Target, a putative pterin-4-alpha-carbinolamine dehydratase from Rhodobacterales: MSDILSDEARHLLLEPLLKNGWALAEGRDALVKTYKFDSFVDAFGWMTRVAMWAEKWDHHPAWRNVYKTVEVELWSHDLGGLCAQDAKLARKMDSLICQSC

Starting nanobody: QVQLVEYGGGSVQAGGYLRLSCVASGSLSDILIVGWYRQAPGKERELVASIEDNGSTVYADSVKGRFTISRDNAKNTVYLQMNSLKPEDTAVYYCAAILTENLDPVYWGQGTQVTVSS

Predicted structure:
Amino acid sequence: MSDILSDEARHLLLEPLLKNGWALAEGRDALVKTYKFDSFVDAFGWMTRVAMWAEKWDHHPAWRNVYKTVEVELWSHDLGGLCAQDAKLARKMDSLICQSC
Amino acid sequence: QVQLVEYGGGSVQAGGYLRLSCVASGSLSDILIVGWYRQAPGKERELVASIEDNGSTVYADSVKGRFTISRDNAKNTVYLQMNSLKPEDTAVYYCAAILTENLDPVYWGQGTQVTVSS
Repeated sequence: MSDILSDEARHLLLEPLLKNGWALAEGRDALVKTYKFDSFVDAFGWMTRVAMWAEKWDHHPAWRNVYKTVEVELWSHDLGGLCAQDAKLARKMDSLICQSC
Repeated sequence: QVQLVEYGGGSVQAGGYLRLSCVASGSLSDILIVGWYRQAPGKERELVASIEDNGSTVYADSVKGRFTISRDNAKNTVYLQMNSLKPEDTAVYYCAAILTENLDPVYWGQGTQVTVSS
């Protein structure tokens, strides 16, 4: 569906995410971020809200939840790297954190 | 699709200022990110500054504190205010945009020349 991010799109889409706590994985073309919540229910609730968008966009994260912590890795398995949909989901994940801002 | 046109380039002496404008043919509400790139002769294009639809901004280290990017949705225009210009800022400056609905193609303007003489 999407291609690996072009160099131009990469700079535009990734720089804001890096500023907001995302990082590029060492040695891989993937975005990683760890979210910490006040409770397990907050973490799972956030994951459920993300899952609704992931299903709508047919683009699902690789993530793990341990108690109040959710570790996220985004990349496109079929492409072997980052595509626009990874950035789109990353932005949505961040926006769903700031529900009461 | 969107068309972008840059305005405001020109020649100035070091220490001077210029303001570039990027006017979009469509609504800025359809644009997720607008970025300014520059390309000096013999060099690769580099990102100078970008602004998201939510107002968040990013700057290259080489221009932090000197350049300011802003957007005016009513005028469908993104501005780059360039202060304390240096000869090293001499380049063709390009406006680039990514749409909210389709993130993959980057839309480019034709570019505007900025020349800073010592």

The target site comprises helical residues from Glu8 to Lys19 and from Ala84 to Arg91, plus the N-terminal loop. Numbering runs sequentially along each chain, not by an antibody scheme. All structures, and the effects of all sequence changes, come from computation rather than measurement.

Each mutant is compared with the parent, the best design so far, which stays until a mutant outranks it. Mutations are always in the nanobody, and the residues they touch are the target's.

## Mutant 1

Ile33 in CDR1 rests on target Leu12 and Leu13, while Asp53 in CDR2 has no steady partner. What do Ile33Lys and Asp53Leu do?

Prediction: The mutant ranks worse, with no reliable pose. A charge against two leucines is a plausible cause.

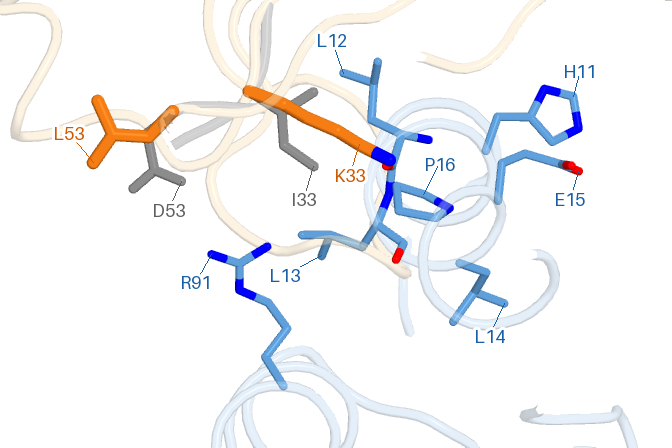
Ile33Lys and Asp53Leu on the parent's pose near Leu12, Leu13 and Arg91, with old side chains gray, new ones orange and target residues blue. These views use one predicted model apiece and draw its polar contacts as dashes; the description keeps to bonds found in a majority of the models.

## Mutant 2

Glu52 in CDR2 touches target Pro16 and forms a salt bridge with Arg91. Val106 in CDR3 meets Glu8 and Ala9. How do Glu52Pro and Val106Ser fare?

Prediction: They rank lower, and the placement is uncertain. Proline may distort the backbone, and serine offers less nonpolar surface.

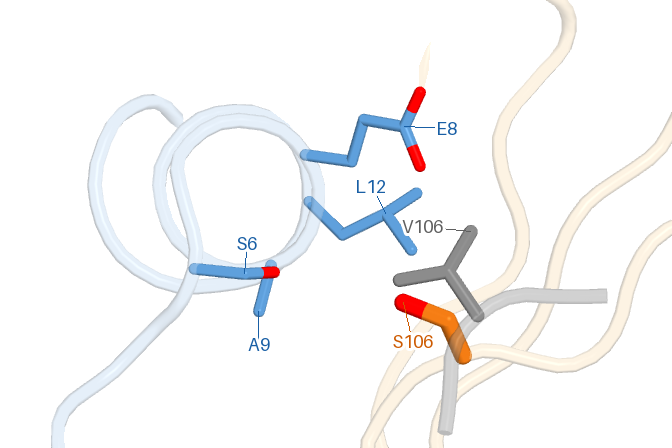
Val106Ser near target Glu8, Ala9 and Leu12.

## Mutant 3

Val58 in CDR2 lies against target Glu15 and Pro16, and Leu103 in CDR3 against Ala84 and Lys88. What follows from Val58Lys and Leu103Asp?

Prediction: The ranking falls, and no dependable pose emerges. Although both new charges have opposite charges nearby, these spots probably favor nonpolar packing.

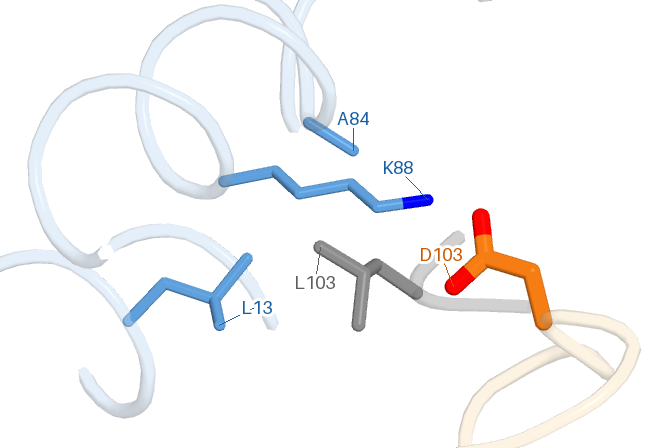
Leu103Asp on the parent's pose near target Leu13, Ala84 and Lys88.

## Mutant 4

Leu32 in CDR1 touches target Arg91, Glu52 meets Pro16 and Arg91, and Ile98 in CDR3 covers Ala9, Leu12 and Leu13. What about Leu32His, Glu52Asp and Ile98Leu?

Prediction: This mutant ranks worse, without a trustworthy pose. Two changes are conservative, so shape may matter, but no single cause can be identified.

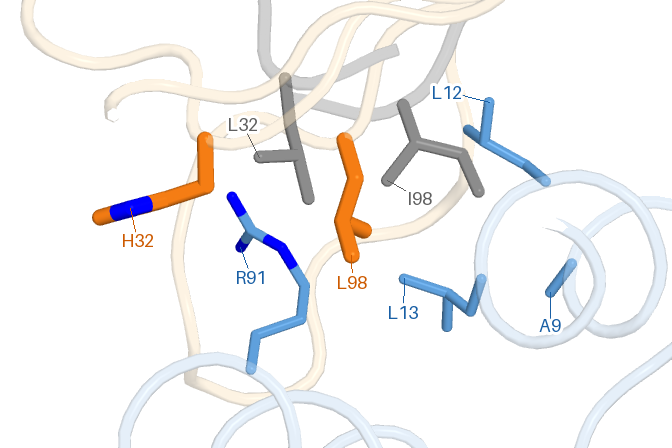
Ile98Leu and Leu32His near target Ala9, Leu12, Leu13 and Arg91.

## Mutant 5

Ile33 contacts target Leu12 and Leu13, Leu103 contacts Ala84 and Lys88, and Glu101 in CDR3 has no steady partner. How do Ile33Val, Glu101Ser and Leu103Trp compare?

Prediction: The trio ranks better and becomes the parent. Val33 keeps only Leu12 and Ser101 remains unpaired, while Trp103 spans Leu13, Ala84, Ala87, Lys88 and Arg91. Its broad ring may help by bridging the two helical stretches, though its effect is not isolated.

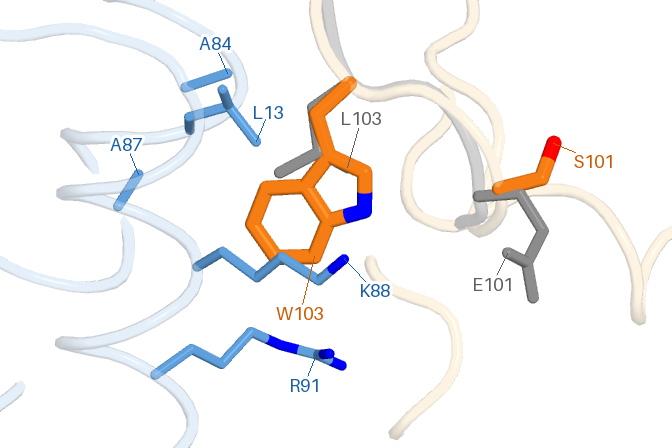
Leu103Trp and Glu101Ser with target Leu13, Ala84, Ala87, Lys88 and Arg91.

## Mutant 6

Leu32 rests on target Arg91, Asn54 in CDR2 grazes it, and Trp103 covers the patch from Leu13 to Arg91. What do Leu32Asp, Asn54Asp and Trp103Leu do?

Prediction: They rank far lower, leaving the pose unresolved. Added acids near Arg91 apparently cannot offset the lost nonpolar surface.

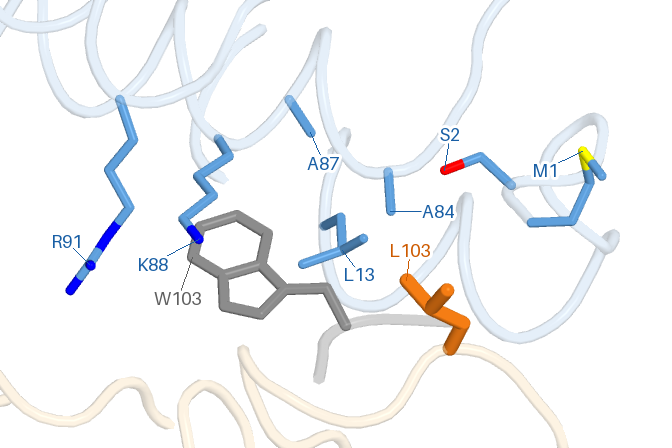
Trp103Leu on the parent's pose near target Leu13, Ala87, Lys88 and Arg91.

## Mutant 7

Glu52 still touches target Pro16 and pairs with Arg91, and Val106 meets Glu8 and Ala9. Where do Glu52Ile and Val106Ile rank?

Prediction: Higher, and both carry forward. Ile52 keeps Pro16 without the salt bridge, and Ile106 adds Leu12. Elsewhere, Leu32 loosens from Arg91 and Ile98 from Ala9. Better nonpolar coverage seems to outweigh these losses.

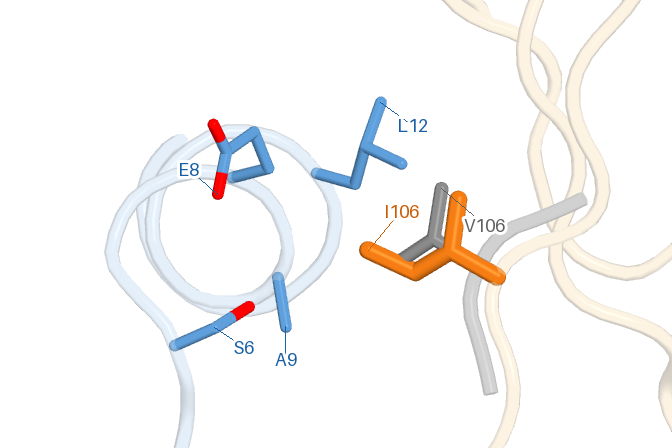
Val106Ile beside target Glu8, Ala9 and Leu12.

## Mutant 8

In CDR1, Leu32 now only brushes target Leu13 and Arg91, Val33 sits on Leu12, and Gly35 skims Leu12. What comes of Leu32Ala, Val33Phe and Gly35Ser?

Prediction: The mutant ranks far worse and cannot be placed reliably. Enlarging two residues beside Leu12 may crowd it.

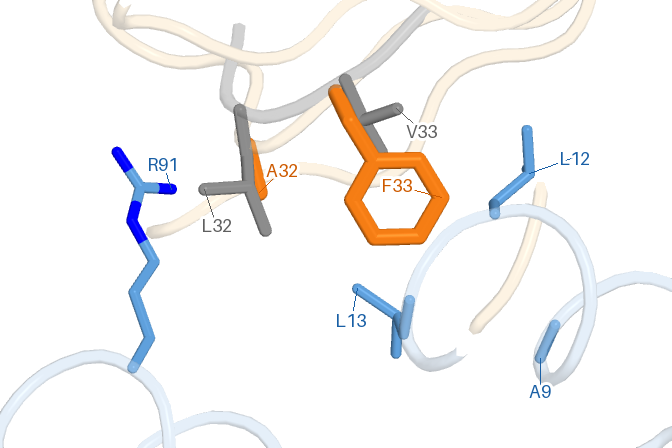
Val33Phe and Leu32Ala on the parent's pose near target Leu12, Leu13 and Arg91.

## Mutant 9

Val58 touches target Glu15 and Pro16, while Thr100 in CDR3 makes no lasting contact. How do Val58Ile and Thr100Lys fare?

Prediction: The pair ranks better, giving a new parent. Ile58 also reaches Lys19, Lys100 finds no steady partner, and Leu32 regains Arg91. Isoleucine's extra carbon plausibly improves packing, although lysine could contribute indirectly.

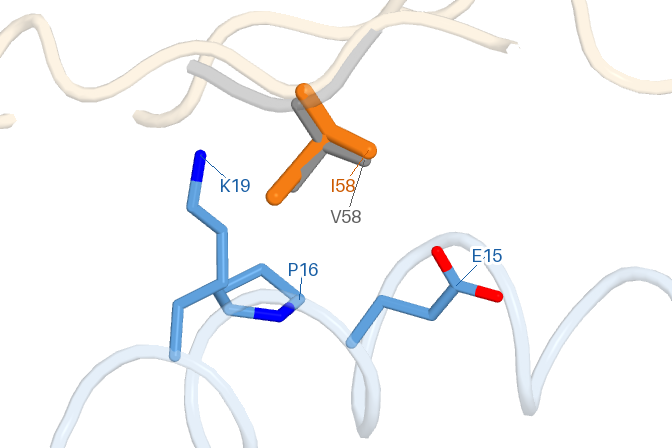
Val58Ile with target Glu15, Pro16 and Lys19.

## Mutant 10

Leu32 leans on target Arg91, and Ile58 on Glu15, Pro16 and Lys19. What happens with Leu32Lys and Ile58Gln?

Prediction: The ranking drops sharply. Lys32 still touches Arg91 but brings a like charge, and Gln58 retains only Pro16. Ile52 loses Pro16, Ile106 loses Leu12, and a salt bridge that the parent's Asp53 now makes with Arg91 disappears. Repulsion and thinner packing probably both contribute.

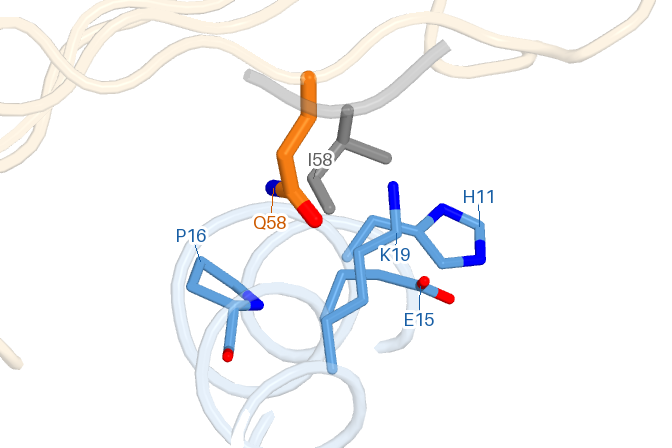
Ile58Gln near target Glu15, Pro16 and Lys19.

## Mutant 11

Ile98 covers target Leu12 and Leu13, and Trp103 now contacts Leu13, Ala87, Lys88 and Arg91. What is the effect of Ile98Thr and Trp103Tyr?

Prediction: They rank far lower. Thr98 hardly reaches the leucines, and Tyr103 gains Ala84 but misses Arg91. Asp104 also loses the parent's hold on target Ser2. Smaller, more polar side chains seem to cover this surface poorly.

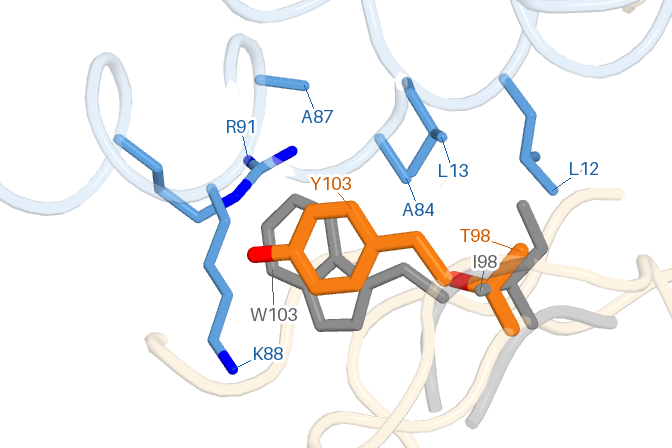
Trp103Tyr and Ile98Thr with target Leu12, Leu13, Ala84, Lys88 and Arg91.

## Mutant 12

Ile52 rests on target Pro16, and Asp53 pairs with Arg91. How do Ile52Thr and Asp53Leu compare?

Prediction: Far worse than the parent. Thr52 only grazes Pro16 and Arg91, Leu53 has no steady partner, and Leu32 slips off Arg91. Losing both packing and a charge pair likely explains the drop.

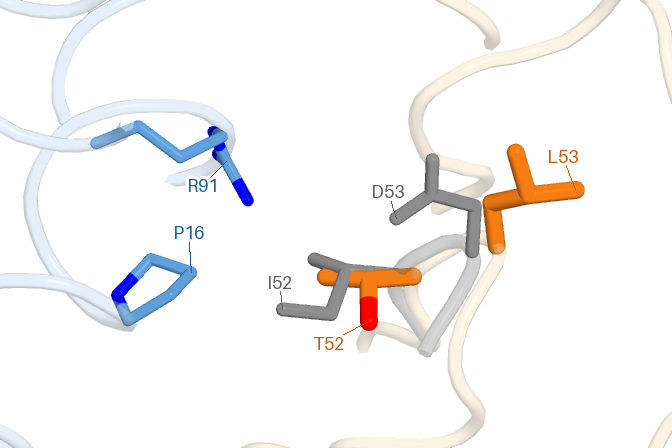
Ile52Thr and Asp53Leu near target Pro16 and Arg91.

## Mutant 13

Leu32 touches target Arg91, Val33 touches Leu12, and Ile58 spans Glu15, Pro16 and Lys19. What do Leu32Glu, Val33Asn and Ile58Ser yield?

Prediction: The mutant ranks much lower. Glu32 forms a salt bridge with Arg91 while Asp53 loses its own. Asn33 keeps Leu12 and hydrogen-bonds to its backbone, but Ser58 merely brushes Glu15 and Lys19. Leu47 gains Leu12 and Ile52 gains Arg91, whereas Tyr37 and Ile106 stop packing against Leu12. The new bonds apparently cannot repay the lost packing.

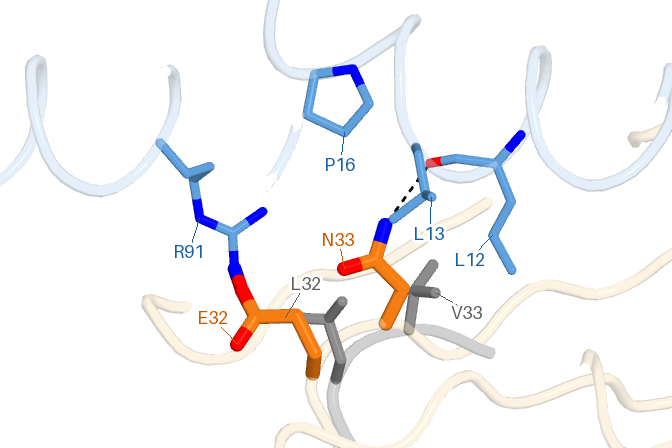
Val33Asn and Leu32Glu with target Leu12, Leu13 and Arg91.

## Mutant 14

Asp53 pairs with target Arg91, while Asp104 in CDR3 touches and hydrogen-bonds to Ser2. What about Asp53Gln and Asp104Trp?

Prediction: The pair ranks far worse, with no dependable pose. Glutamine cannot form a salt bridge, and tryptophan may suit the polar N-terminal loop poorly.

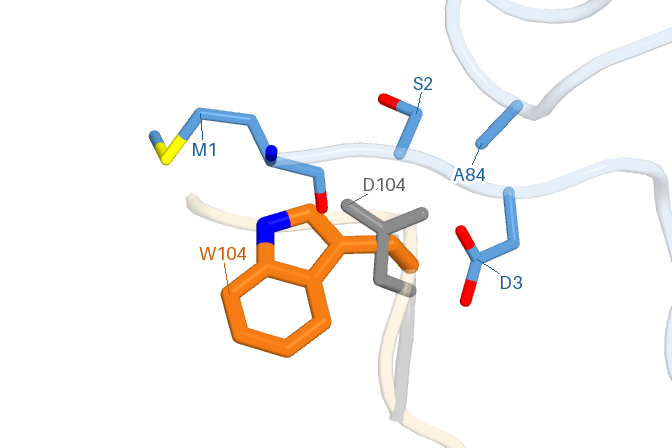
Asp104Trp near target Met1, Ser2 and Asp3.

## Mutant 15

Trp103 contacts target Leu13, Ala87, Lys88 and Arg91, and Ile106 contacts Glu8, Ala9 and Leu12. What if Trp103Leu and Ile106Val restore the starting residues?

Prediction: The ranking falls steeply. Leu103 loses Arg91, and Val106 keeps only Ala9. Both remain nonpolar, so size appears to matter at one or both positions.

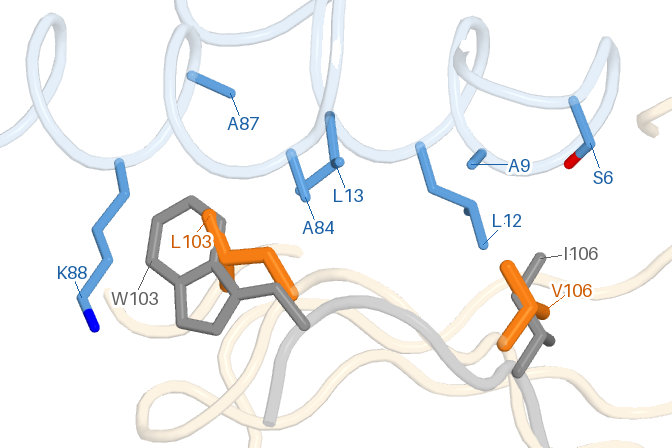
Trp103Leu and Ile106Val with target Ala9, Leu12, Leu13, Ala87 and Lys88.

## Mutant 16

Ile98 lies on target Leu12 and Leu13, and Asp104 bonds to Ser2. How do Ile98Ser and Asp104Arg fare?

Prediction: They rank far lower, and the pose is uncertain. Serine probably leaves the leucines uncovered, and arginine may not reproduce aspartate's hydrogen bond.

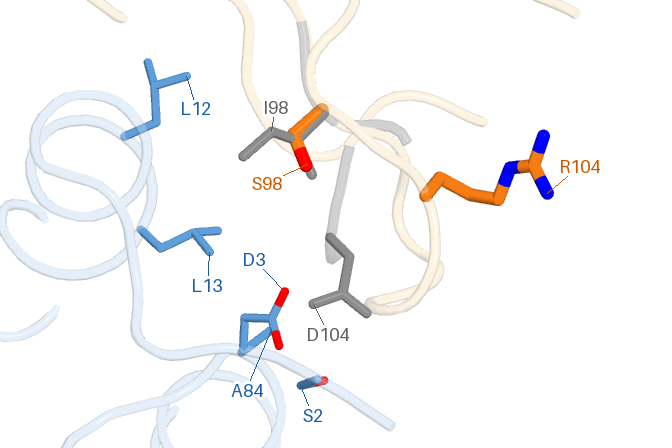
Ile98Ser and Asp104Arg on the parent's pose near target Ser2, Asp3, Leu12 and Leu13.

## Mutant 17

Leu32 rests on target Arg91, while Pro105 in CDR3 has no steady contact. What do Leu32Thr and Pro105Val do?

Prediction: This mutant ranks higher and becomes the parent. Thr32 hydrogen-bonds to Arg91, including through the backbone, and Ile52 now touches Arg91 too. Val105 stays unpaired. A compact, neutral hydroxyl side chain may suit this spot, though valine could help by altering the loop.

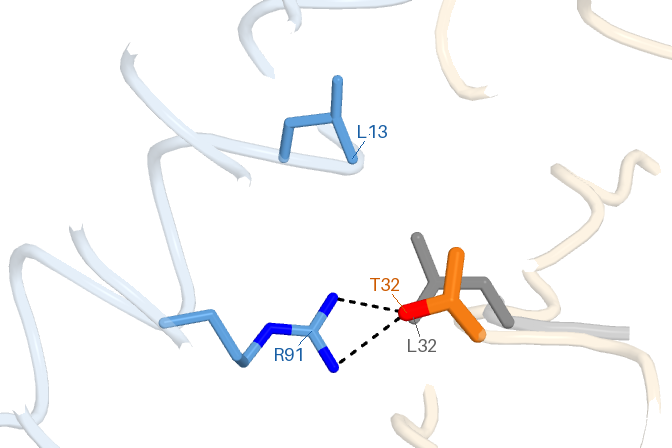
Leu32Thr beside target Leu13 and Arg91.

## Mutant 18

Asp53 still pairs with target Arg91, and Asp104 with Ser2. Where do Asp53Gly and Asp104Thr rank?

Prediction: Far lower. Gly53 has no steady partner, and Thr104 touches Asp3 in place of Ser2. Ile98 regains Ala9, but Ile106 loses Leu12. Removing both polar anchors is the likely cost.

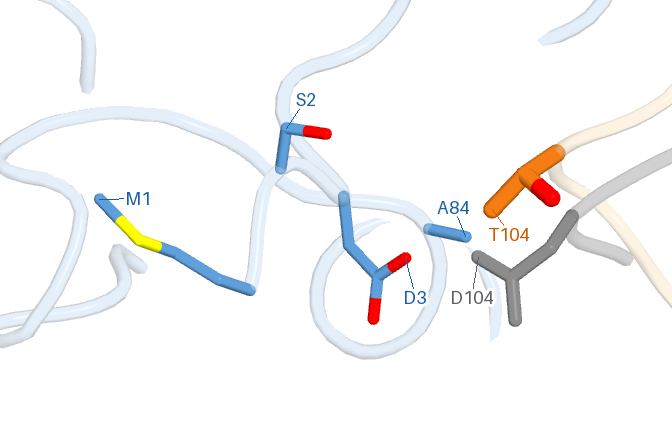
Asp104Thr near target Met1, Ser2 and Asp3.

## What the target favors

The best design is mutant 17, which ranks far better than the start and has a confidently modelled interface. It carries Leu32Thr, Ile33Val, Glu52Ile, Val58Ile, Thr100Lys, Glu101Ser, Leu103Trp, Pro105Val and Val106Ile.

Final sequence: QVQLVEYGGGSVQAGGYLRLSCVASGSLSDITVVGWYRQAPGKERELVASIIDNGSTIYADSVKGRFTISRDNAKNTVYLQMNSLKPEDTAVYYCAAILKSNWDVIYWGQGTQVTVSS

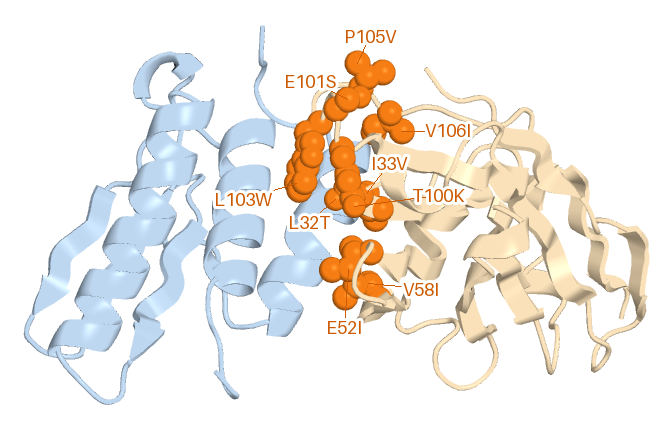
The final complex, with the target pale blue, the nanobody pale orange and the side chains that differ from the start as orange spheres.

Because mutations come in groups, individual preferences are inferences. The predictions favor branched nonpolar side chains along the target's first helical stretch: Val33, Ile98 and Ile106 around Leu12, and Ile52 and Ile58 around Pro16. They also favor a broad aromatic, Trp103, reaching from Leu13 to Ala87, Lys88 and Arg91.

Around this core, the preferred polar contacts are Thr32 and Asp53 with target Arg91, and Asp104 with Ser2. The nanobody's Tyr37, Leu47, Thr57 and Trp108, never varied, complete the interface at target Glu8, His11, Leu12 and Lys19. Positions 100, 101 and 105 show no direct role.

The predictions disfavor charged or polar replacements in the nonpolar core, smaller residues at 103 and 106, extra bulk at 33 and 35, a charge at 32, and loss of the aspartates at 53 and 104.